Rounds of replacement in an antibody Fv modelled against a KTSC domain-containing protein

The target was a KTSC domain-containing protein from unclassified Roseivirga, possibly one domain of a longer chain: MSQGIEDFLKLSTSEQTRLLFLDGTFILSIRYYGYKVNLYLYKNDYVEVFYNHKQDFIEKIQPLDYQHTRMKFYADQINIKSIAS

The starting binder was an antibody Fv, with heavy chain residues marked H: and light chain residues marked L:, each chain numbered sequentially: VH: EVQLQESGPSLVKPSQTLSLTCSVTGDSDTSDEWSWIRKFPGNKLEYMGYIYPDGSTDYHPSLKSRISITRDTSKNQHYLQLSSVTTEDTATYYCANADLEYWGEGTLVTVSA VL: DIVLTQSPATLSVTPGDSVSLSCRASQSINNFLHWYQQKSHESPRLLIKYAKILQSGIPSRFSGSGSGTDFTLSINSVETEDFGMYFCQQSDSWILTFGGGTKLEIK

Computed backbone of the complex, before any changes:
Amino acid sequence: MSQGIEDFLKLSTSEQTRLLFLDGTFILSIRYYGYKVNLYLYKNDYVEVFYNHKQDFIEKIQPLDYQHTRMKFYADQINIKSIAS
Amino acid sequence: EVQLQESGPSLVKPSQTLSLTCSVTGDSDTSDEWSWIRKFPGNKLEYMGYIYPDGSTDYHPSLKSRISITRDTSKNQHYLQLSSVTTEDTATYYCANADLEYWGEGTLVTVSA
Amino acid sequence: DIVLTQSPATLSVTPGDSVSLSCRASQSINNFLHWYQQKSHESPRLLIKYAKILQSGIPSRFSGSGSGTDFTLSINSVETEDFGMYFCQQSDSWILTFGGGTKLEIK
């Protein structure tokens, strides 16, 4: 099915969450100050799920920004997985 | 590499507002997001708060009523304000980058009558 | 808040000794534990991220171990430039916290 990421981004946060749990692949989780950010692969695109750690709710879901400083947070986590047995 | 430098008054009177500036220079690959940390006499470190790329902030709950972190992207500066200070706010204040890898030199602020 | 308890508070050694510094968390923080060194009149220097990842430019005599609640910073054959304060810091909680520090001093 070629719905693409564009159709996904038009949905509500609630519907996006449902689709990610049904059709997405969880990649890893980082700690980004007030947020726990979960990275998913969905339809060949990476998306970030921002969980507001202070108030316990999903605040936003957005496409991965490859220019953002969080890329270093993700890279560090990948290095951890390569070290762990 | 990013270089950070704190500046501001070294002496503040009780009940006044402590105001510090962090100036950022060097390779600016950052998304304009910064931390403030302080170190009390006796080597106790306290994380104070964070400013995100979109300008929103998160503050330590014990400071939330007194702290403000702001920035001026055009000047490569960000600012700490801490209101209603007491002698217990005497500390060395640091600014740092997003992953706490690069820290400023720190500035000692003494709160004294 | 997640409390990090560092022990010992002071560790007196001779250059060439090997040492271990302990950090214990009040609850599991998985691998979200980082180590800093701070020498007199200097800013904190990041040594190790995520319990075990040695940072660029840090000598290989430093290493980190542990996960969950018990973490160790090891220095194999202490050198004179290693004396100073060592802090652990956790990032599992949105309220970041630091340990009380271990002072590494010359015997």

No binding measurement informed this account: structures and outcomes alike were computed, and whether any of these designs really binds is unknown.

The modelled site combined aromatic and charged features. Target residues Y32, Y33 and Y35 formed an aromatic stretch beside G34, with R31 next to it. Loop residues H53, K54, Q67 and H68 lay around this stretch, and helical residues T69, K72, F73, D76 and I80 completed the surface. In the starting model, H:Y47, H:Y50, H:Y52 and L:L96 packed against Y33, while H:E33 hydrogen-bonded to Y32 and T69. Three binder acids paired with target bases: H:D58 with K54, H:D99 with K72 and L:D92 with R31. L:K49 paired with D76, and L:Y50 and L:I53 lay against I80. Each round was compared with the baseline, the best design so far.

The first round made one replacement, H:A98→Y, in CDR-H3. As long as it was included, the binder was predicted to underperform the baseline. H:A98 had made a backbone hydrogen bond to Y33. The tyrosine packed on R31, Y33 and F73 and hydrogen-bonded to R31 and to the backbone of Y33, but the pose shifted and H:E33 lost its hydrogen bonds to Y32 and T69. The much larger side chain was probably hard to fit without that shift. The baseline was unchanged.

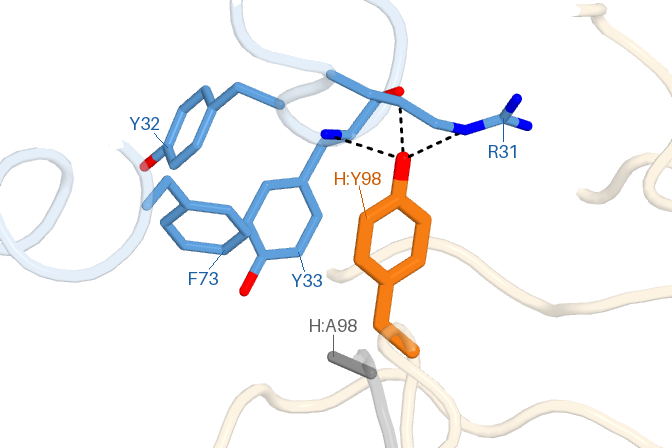
Close-up of H:A98→Y with target residues R31, Y32, Y33 and F73; the old side chain is gray, the new one orange and the target's residues blue, with the old binder laid onto the new pose. Dashes in these pictures mark polar contacts in a single prediction; only those that persist from model to model count as bonds in the text.

The second round was L:D92→N, in CDR-L3. Provided this replacement was present, the binder's hold on the target was predicted to loosen greatly. L:D92 had formed a salt bridge with R31 and a backbone hydrogen bond to the same residue. With asparagine the model settled on no reliable arrangement, so no new contacts could be read. Asparagine is similar in size but uncharged, so the lost attraction to R31 is a likely reason. The aspartate stayed.

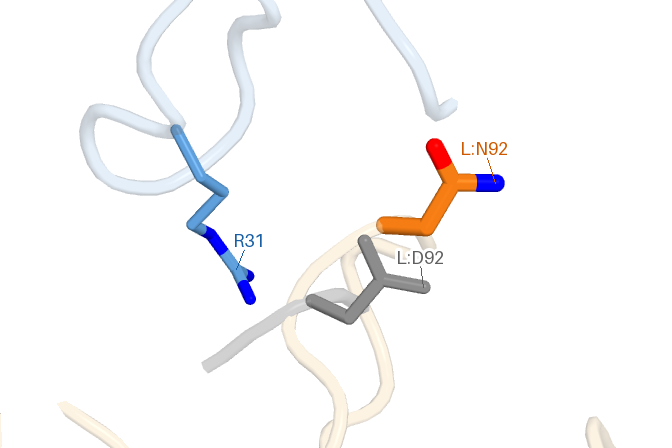
Close-up of L:D92→N with target residue R31.

The third round paired H:Y50→F, in CDR-H2, with L:F32→T, in CDR-L1. Bottom line on the pair: far poorer predicted binding. H:Y50 had packed on Y33 and L:F32 on R31; neither new residue could be placed with confidence. The first replacement removed a hydroxyl and the second an aromatic ring, but the round could not say which mattered. Neither was kept.

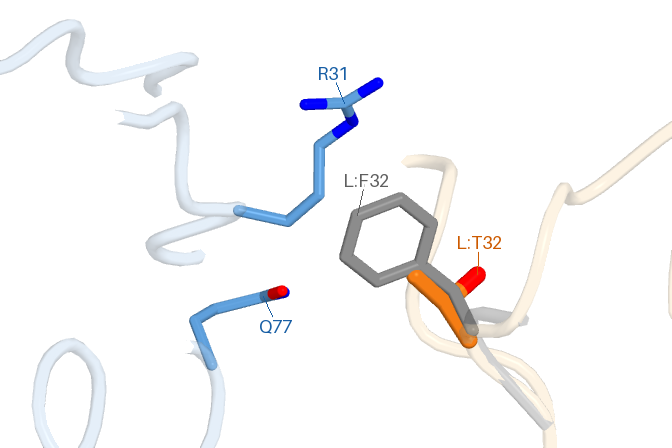
Close-up of L:F32→T with target residues R31 and Q77, the variant laid onto the earlier design's pose.

The fourth round joined H:N97→L, in CDR-H3, to L:Y50→N, in CDR-L2. As long as both were included, the binder was predicted to fall far behind the baseline. H:N97 had made only marginal contact with Y33, whereas L:Y50 had packed on D76 and I80. The model gave no trustworthy pose for the variant. Losing the tyrosine's broad ring may have contributed, though the two effects were not separated. The baseline stood.

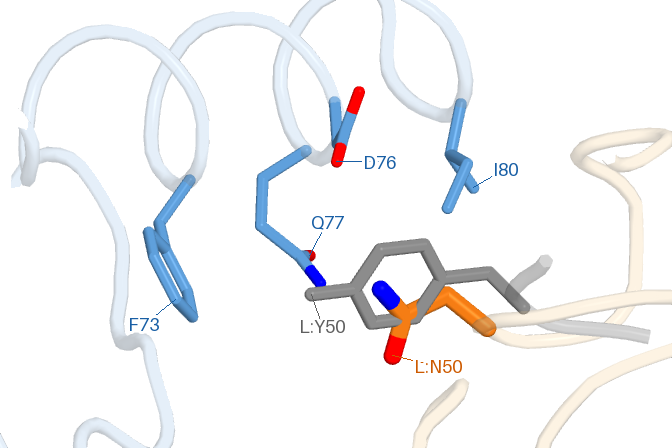
Close-up of L:Y50→N with target residues F73, D76, Q77 and I80.

The fifth round was L:K49→R, at a framework position. Provided arginine was present, the binder's predicted hold loosened greatly. L:K49 had formed a salt bridge with D76 while lying near the like-charged K72. Arginine is also positive, yet the prediction no longer gave a dependable pose. Charge alone therefore does not explain the result, and the contacts offer no clear reason. The lysine was retained.

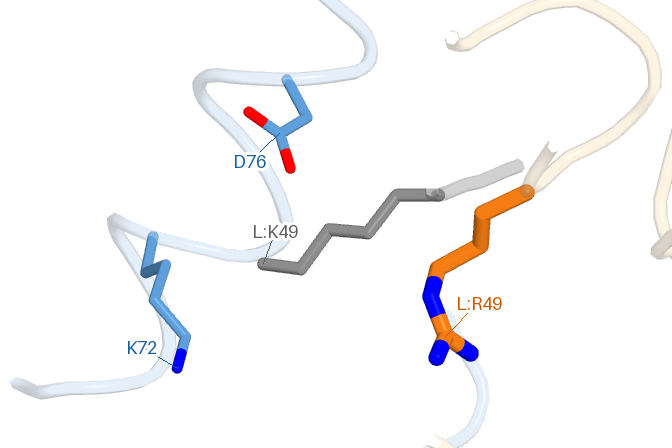
Close-up of L:K49→R with target residues K72 and D76.

The sixth round combined H:D58→I, in CDR-H2, with L:L96→Y, in CDR-L3. Bottom line on the combination: much poorer predicted binding. H:D58 had packed on K54 and formed a salt bridge with it, and L:L96 had packed on Y33. The new contacts could not be assigned reliably. Isoleucine cannot pair with a lysine's charge, which may be part of the reason, but the larger tyrosine was not tested separately. Both were dropped.

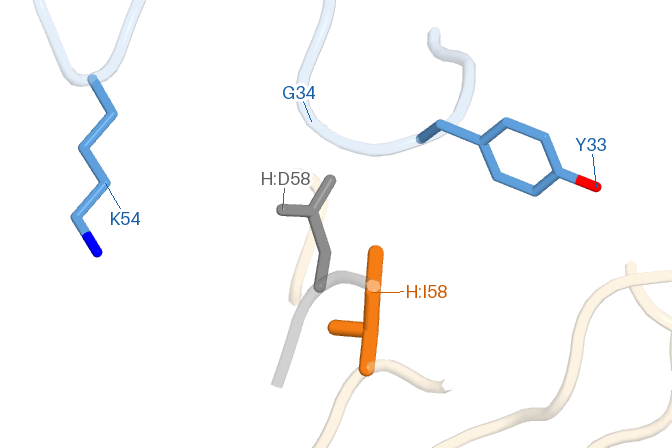
Close-up of H:D58→I with target residues Y33, G34 and K54.

The seventh round was H:E33→D, in CDR-H1. As long as aspartate was included, the binder was predicted to underperform the baseline by a wide margin. H:E33 had hydrogen-bonded to Y32 and T69 and packed on both. No arrangement of the variant was predicted with confidence. Aspartate keeps the negative charge but is one carbon shorter, so it may have covered this surface less well. The glutamate remained.

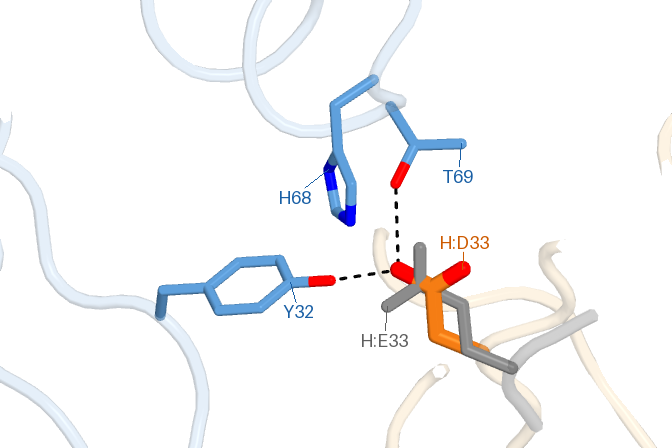
Close-up of H:E33→D with target residues Y32, H68 and T69.

The eighth round joined two CDR-H3 replacements, H:A98→P and H:L100→F. Provided both were present, the binder's hold on the target was predicted to tighten. Position 98 kept its backbone hydrogen bond to Y33 and gained packing on F73, while position 100 stayed at the margin of Y33 before and after. H:E33 gained a hydrogen bond to H68, and H:S31 lost one to T69. Proline's compact nonpolar ring plausibly suited F73, but the gain belongs to the pair as tested. Both were carried forward into the new baseline.

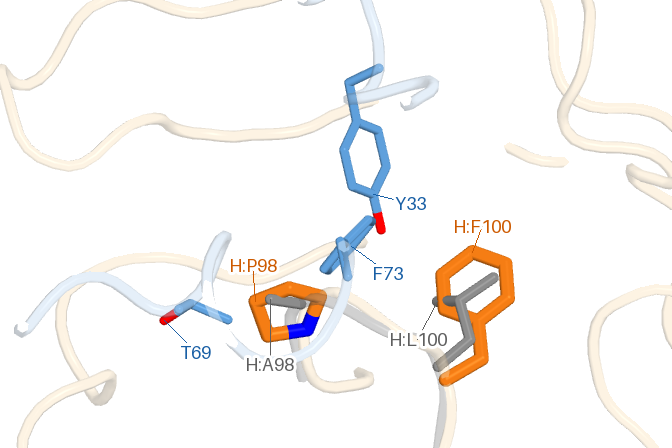
Close-up of H:A98→P and H:L100→F with target residues Y33, T69 and F73.

The ninth round paired H:S35→R, in CDR-H1, with L:F32→I, in CDR-L1. Bottom line on the pair: far poorer predicted binding. H:S35 had hydrogen-bonded to Y33, and L:F32 had packed on R31. The variant's interface could not be modelled reliably. Arginine is far larger than serine and charged, so it may have fitted poorly beside Y33, but the round did not isolate it. Neither replacement was carried on.

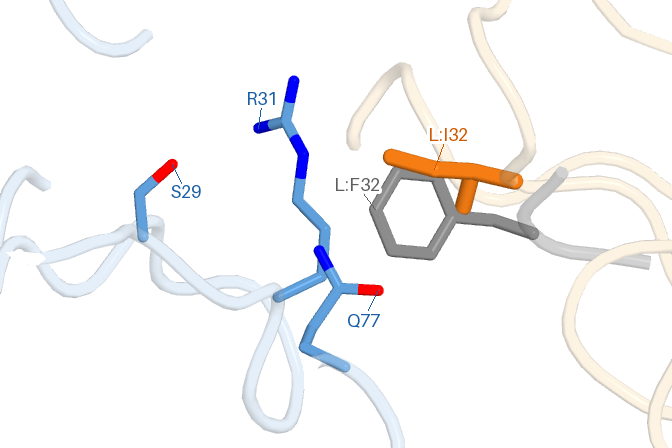
Close-up of L:F32→I with target residues S29, R31 and Q77.

The tenth round was L:Y50→S, in CDR-L2. As long as serine was included, the binder was predicted to trail the baseline badly. The tyrosine had packed on D76 and I80; with serine, no pose could be trusted. Serine keeps a hydroxyl but has no ring, so lost packing surface is the likelier cause. This replacement was made alone, so the predicted loss belonged to this position. The tyrosine stayed.

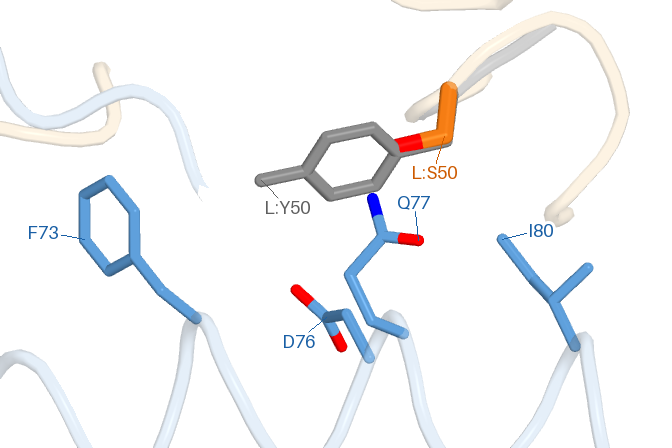
Close-up of L:Y50→S with target residues F73, D76, Q77 and I80, the variant laid onto the earlier design's pose.

The eleventh round combined H:D58→Y, in CDR-H2, with L:S93→P, in CDR-L3. Provided both were present, the binder's predicted hold loosened greatly. In this baseline H:D58 hydrogen-bonded to the backbone of G34 and formed a salt bridge with K54, while L:S93 only skirted H53. The variant gave no dependable contacts. Tyrosine's lack of negative charge may have mattered near K54, but proline's share is unknown. Neither was kept.

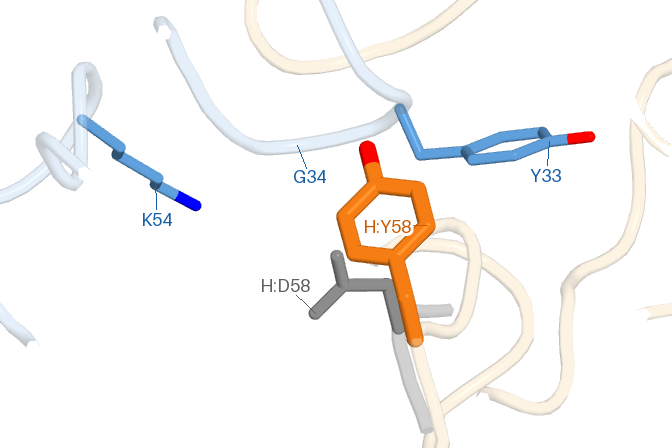
Close-up of H:D58→Y with target residues Y33, G34 and K54.

The twelfth round was H:P53→D, in CDR-H2. Bottom line on the replacement: improved predicted binding. Proline had packed on H68; aspartate hydrogen-bonded to it instead. Nearby, H:T30 gained a hydrogen bond to the backbone of Q67, and H:S31 packed on H68 and T69. H:E33 lost its hydrogen bond to T69, and L:W94 its packing on H53. A polar, acidic side chain plausibly suited the histidine better than proline did. H:D53 joined H:P98 and H:F100 in the baseline.

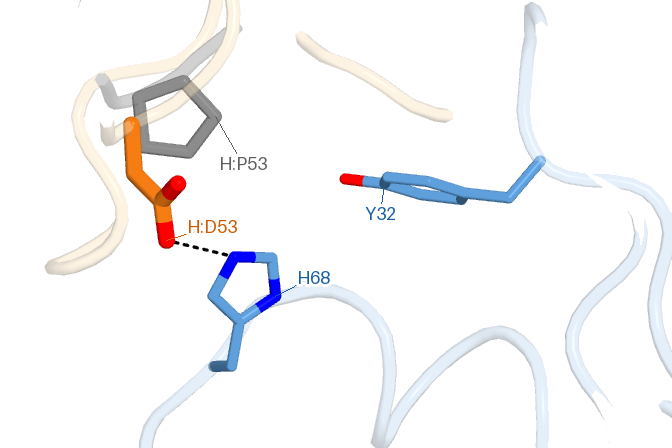
Close-up of H:P53→D with target residues Y32 and H68.

The thirteenth round was H:E101→F, in CDR-H3. As long as phenylalanine was included, the binder was predicted to underperform the baseline by a large margin. H:E101 had formed a salt bridge with K72; phenylalanine held no lasting contact with the target. H:D29 picked up a salt bridge with K72, but the hydrogen bond from H:T30 to Q67 disappeared. Replacing an acid with an uncharged ring near a lysine probably accounts for part of the loss. The glutamate stayed.

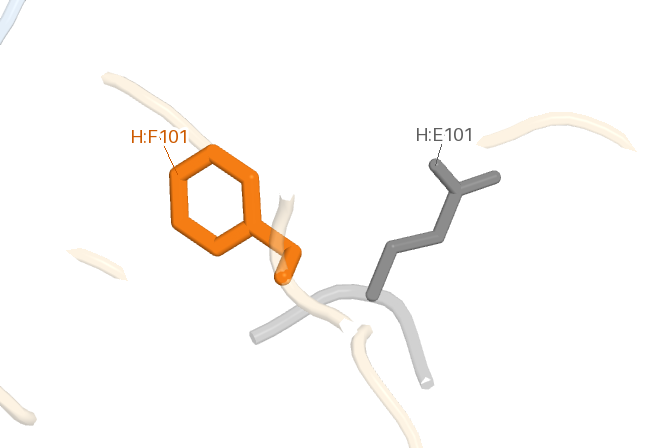
Close-up of H:E101→F, the old binder laid onto the new pose, with no target residue close enough to be drawn.

The fourteenth round was H:Y50→L, in CDR-H2. Provided leucine was present, the binder's hold on the target was predicted to loosen. Tyrosine had packed on Y33 and hydrogen-bonded to Y32; leucine kept the packing but not the hydrogen bond, which its nonpolar side chain cannot make. H:S35 also lost its hydrogen bond to Y33, and a new salt bridge between H:D54 and K60 did not offset the predicted loss. The tyrosine was retained.

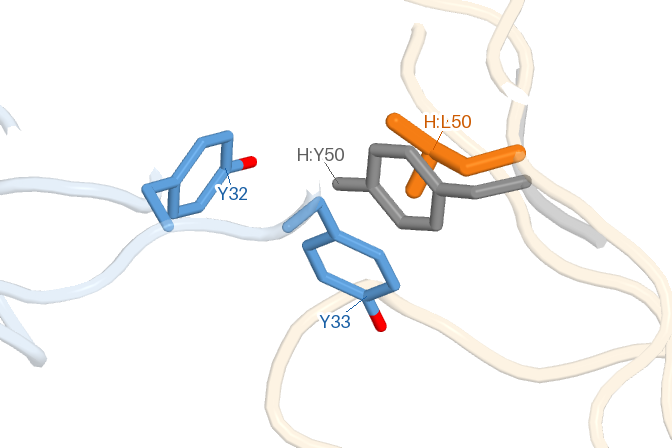
Close-up of H:Y50→L with target residues Y32 and Y33.

The fifteenth round was H:E33→Y, in CDR-H1. Bottom line on the replacement: far poorer predicted binding. Glutamate had hydrogen-bonded to Y32 and H68 and packed on Y32. Tyrosine packed on Y32 and Y33 but made neither hydrogen bond, and H:S31 lost its packing on H68 and T69. Added aromatic contact apparently did not replace the acid's polar contacts. The baseline was unchanged.

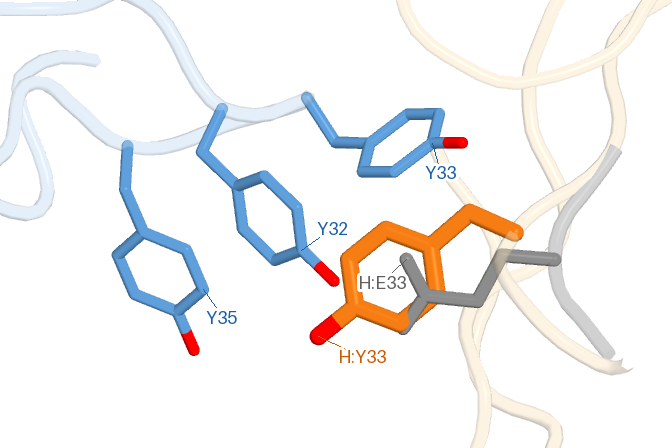
Close-up of H:E33→Y with target residues Y32, Y33 and Y35, the old binder laid onto the new pose.

The sixteenth round joined H:E33→D, in CDR-H1, to H:D53→Y, in CDR-H2. As long as both were included, the binder was predicted to fall far short of the baseline. H:D33 kept the hydrogen bonds to Y32 and H68 but lost the packing on Y32. H:Y53 lost the hydrogen bond to H68 and found no stable substitute. The shorter acid and the missing second acid may both have contributed; their shares were not separated. Neither was adopted.

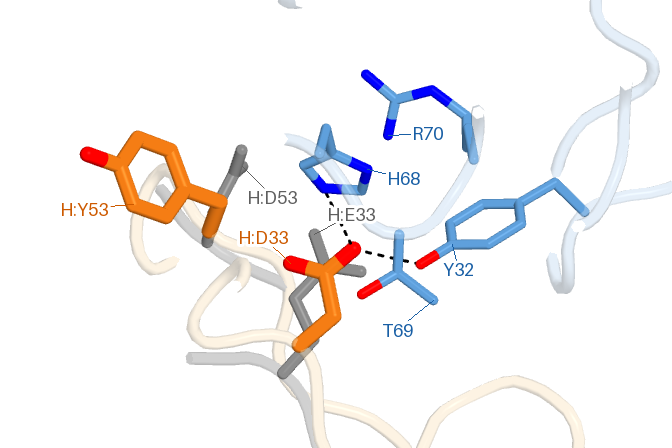
Close-up of H:E33→D and H:D53→Y with target residues Y32, H68, T69 and R70.

The seventeenth round was H:D58→Y, in CDR-H2, now on its own. Provided tyrosine was present, the binder's predicted hold loosened. Aspartate had hydrogen-bonded to the backbone of G34; tyrosine packed on Y33 and G34 instead. H:S35 lost its hydrogen bond to Y33, and L:I53 its packing on N79. The added ring contact evidently did not make up for the polar contacts lost. The aspartate stayed.

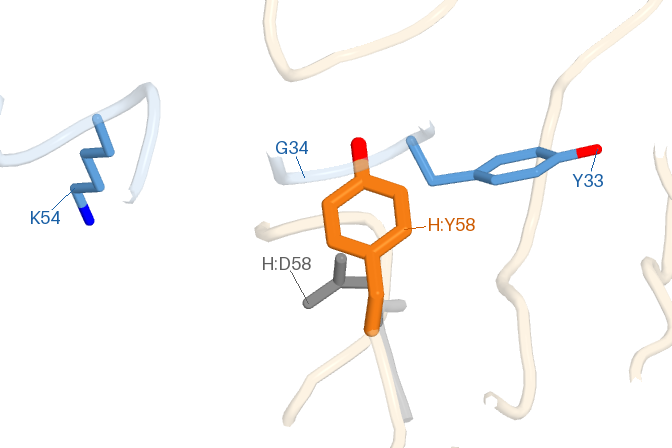
Close-up of H:D58→Y with target residues Y33, G34 and K54.

The eighteenth round was L:F32→L, in CDR-L1. Bottom line on the replacement: predicted binding essentially unaffected. Phenylalanine had packed on R31, while leucine only grazed it. H:D54 gained a salt bridge with K60, which may have balanced the weaker contact. With no predicted advantage, leucine was not carried forward.

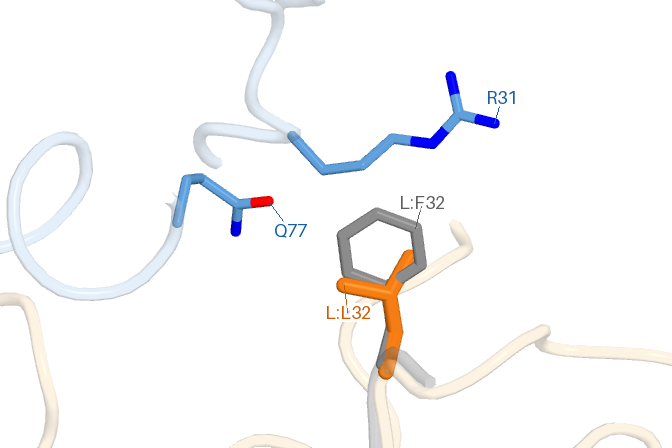
Close-up of L:F32→L with target residues R31 and Q77.

The best design overall was therefore the one reached in the twelfth round, carrying H:P53→D, H:A98→P and H:L100→F, and it was predicted to bind far better than the starting Fv: VH: EVQLQESGPSLVKPSQTLSLTCSVTGDSDTSDEWSWIRKFPGNKLEYMGYIYDDGSTDYHPSLKSRISITRDTSKNQHYLQLSSVTTEDTATYYCANPDFEYWGEGTLVTVSA VL: DIVLTQSPATLSVTPGDSVSLSCRASQSINNFLHWYQQKSHESPRLLIKYAKILQSGIPSRFSGSGSGTDFTLSINSVETEDFGMYFCQQSDSWILTFGGGTKLEIK

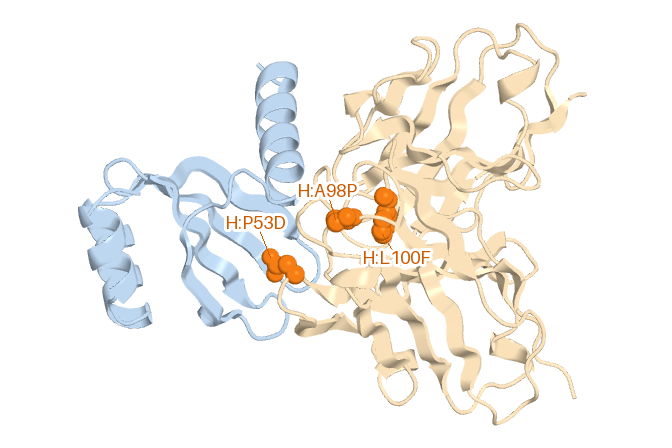
The whole final complex, with the target in pale blue, the binder in pale orange and the side chains that differ from the start as orange spheres.

Taken together, the predictions favored a binder that set acids against the target's basic and polar residues and aromatic rings against its tyrosines and helix. At H:33 they favored glutamate, since both the shorter aspartate and the uncharged tyrosine were costly. Acids also suited H:101 near K72, L:92 near R31 and H:58 near G34 and K54. At H:53, aspartate facing H68 was preferred to proline.

Tyrosine suited H:50, where leucine lost the hydrogen bond to Y32; phenylalanine was tried there only alongside another replacement. Tyrosine also suited L:50 against D76 and I80, where serine alone was costly. Lysine was favored over arginine at L:49, for reasons the contacts left open. At H:98 a compact residue looked better than tyrosine, though proline's benefit was never separated from that of H:F100. L:32 tolerated leucine, while threonine and isoleucine were tested only in failing pairs. H:Y47, H:Y52 and L:W94 made contacts worth preserving, but were never varied.

What the predictions advised against was removing an acid that faced a basic residue, trimming L:Y50, or trading a polar contact for extra aromatic surface at H:33 or H:58.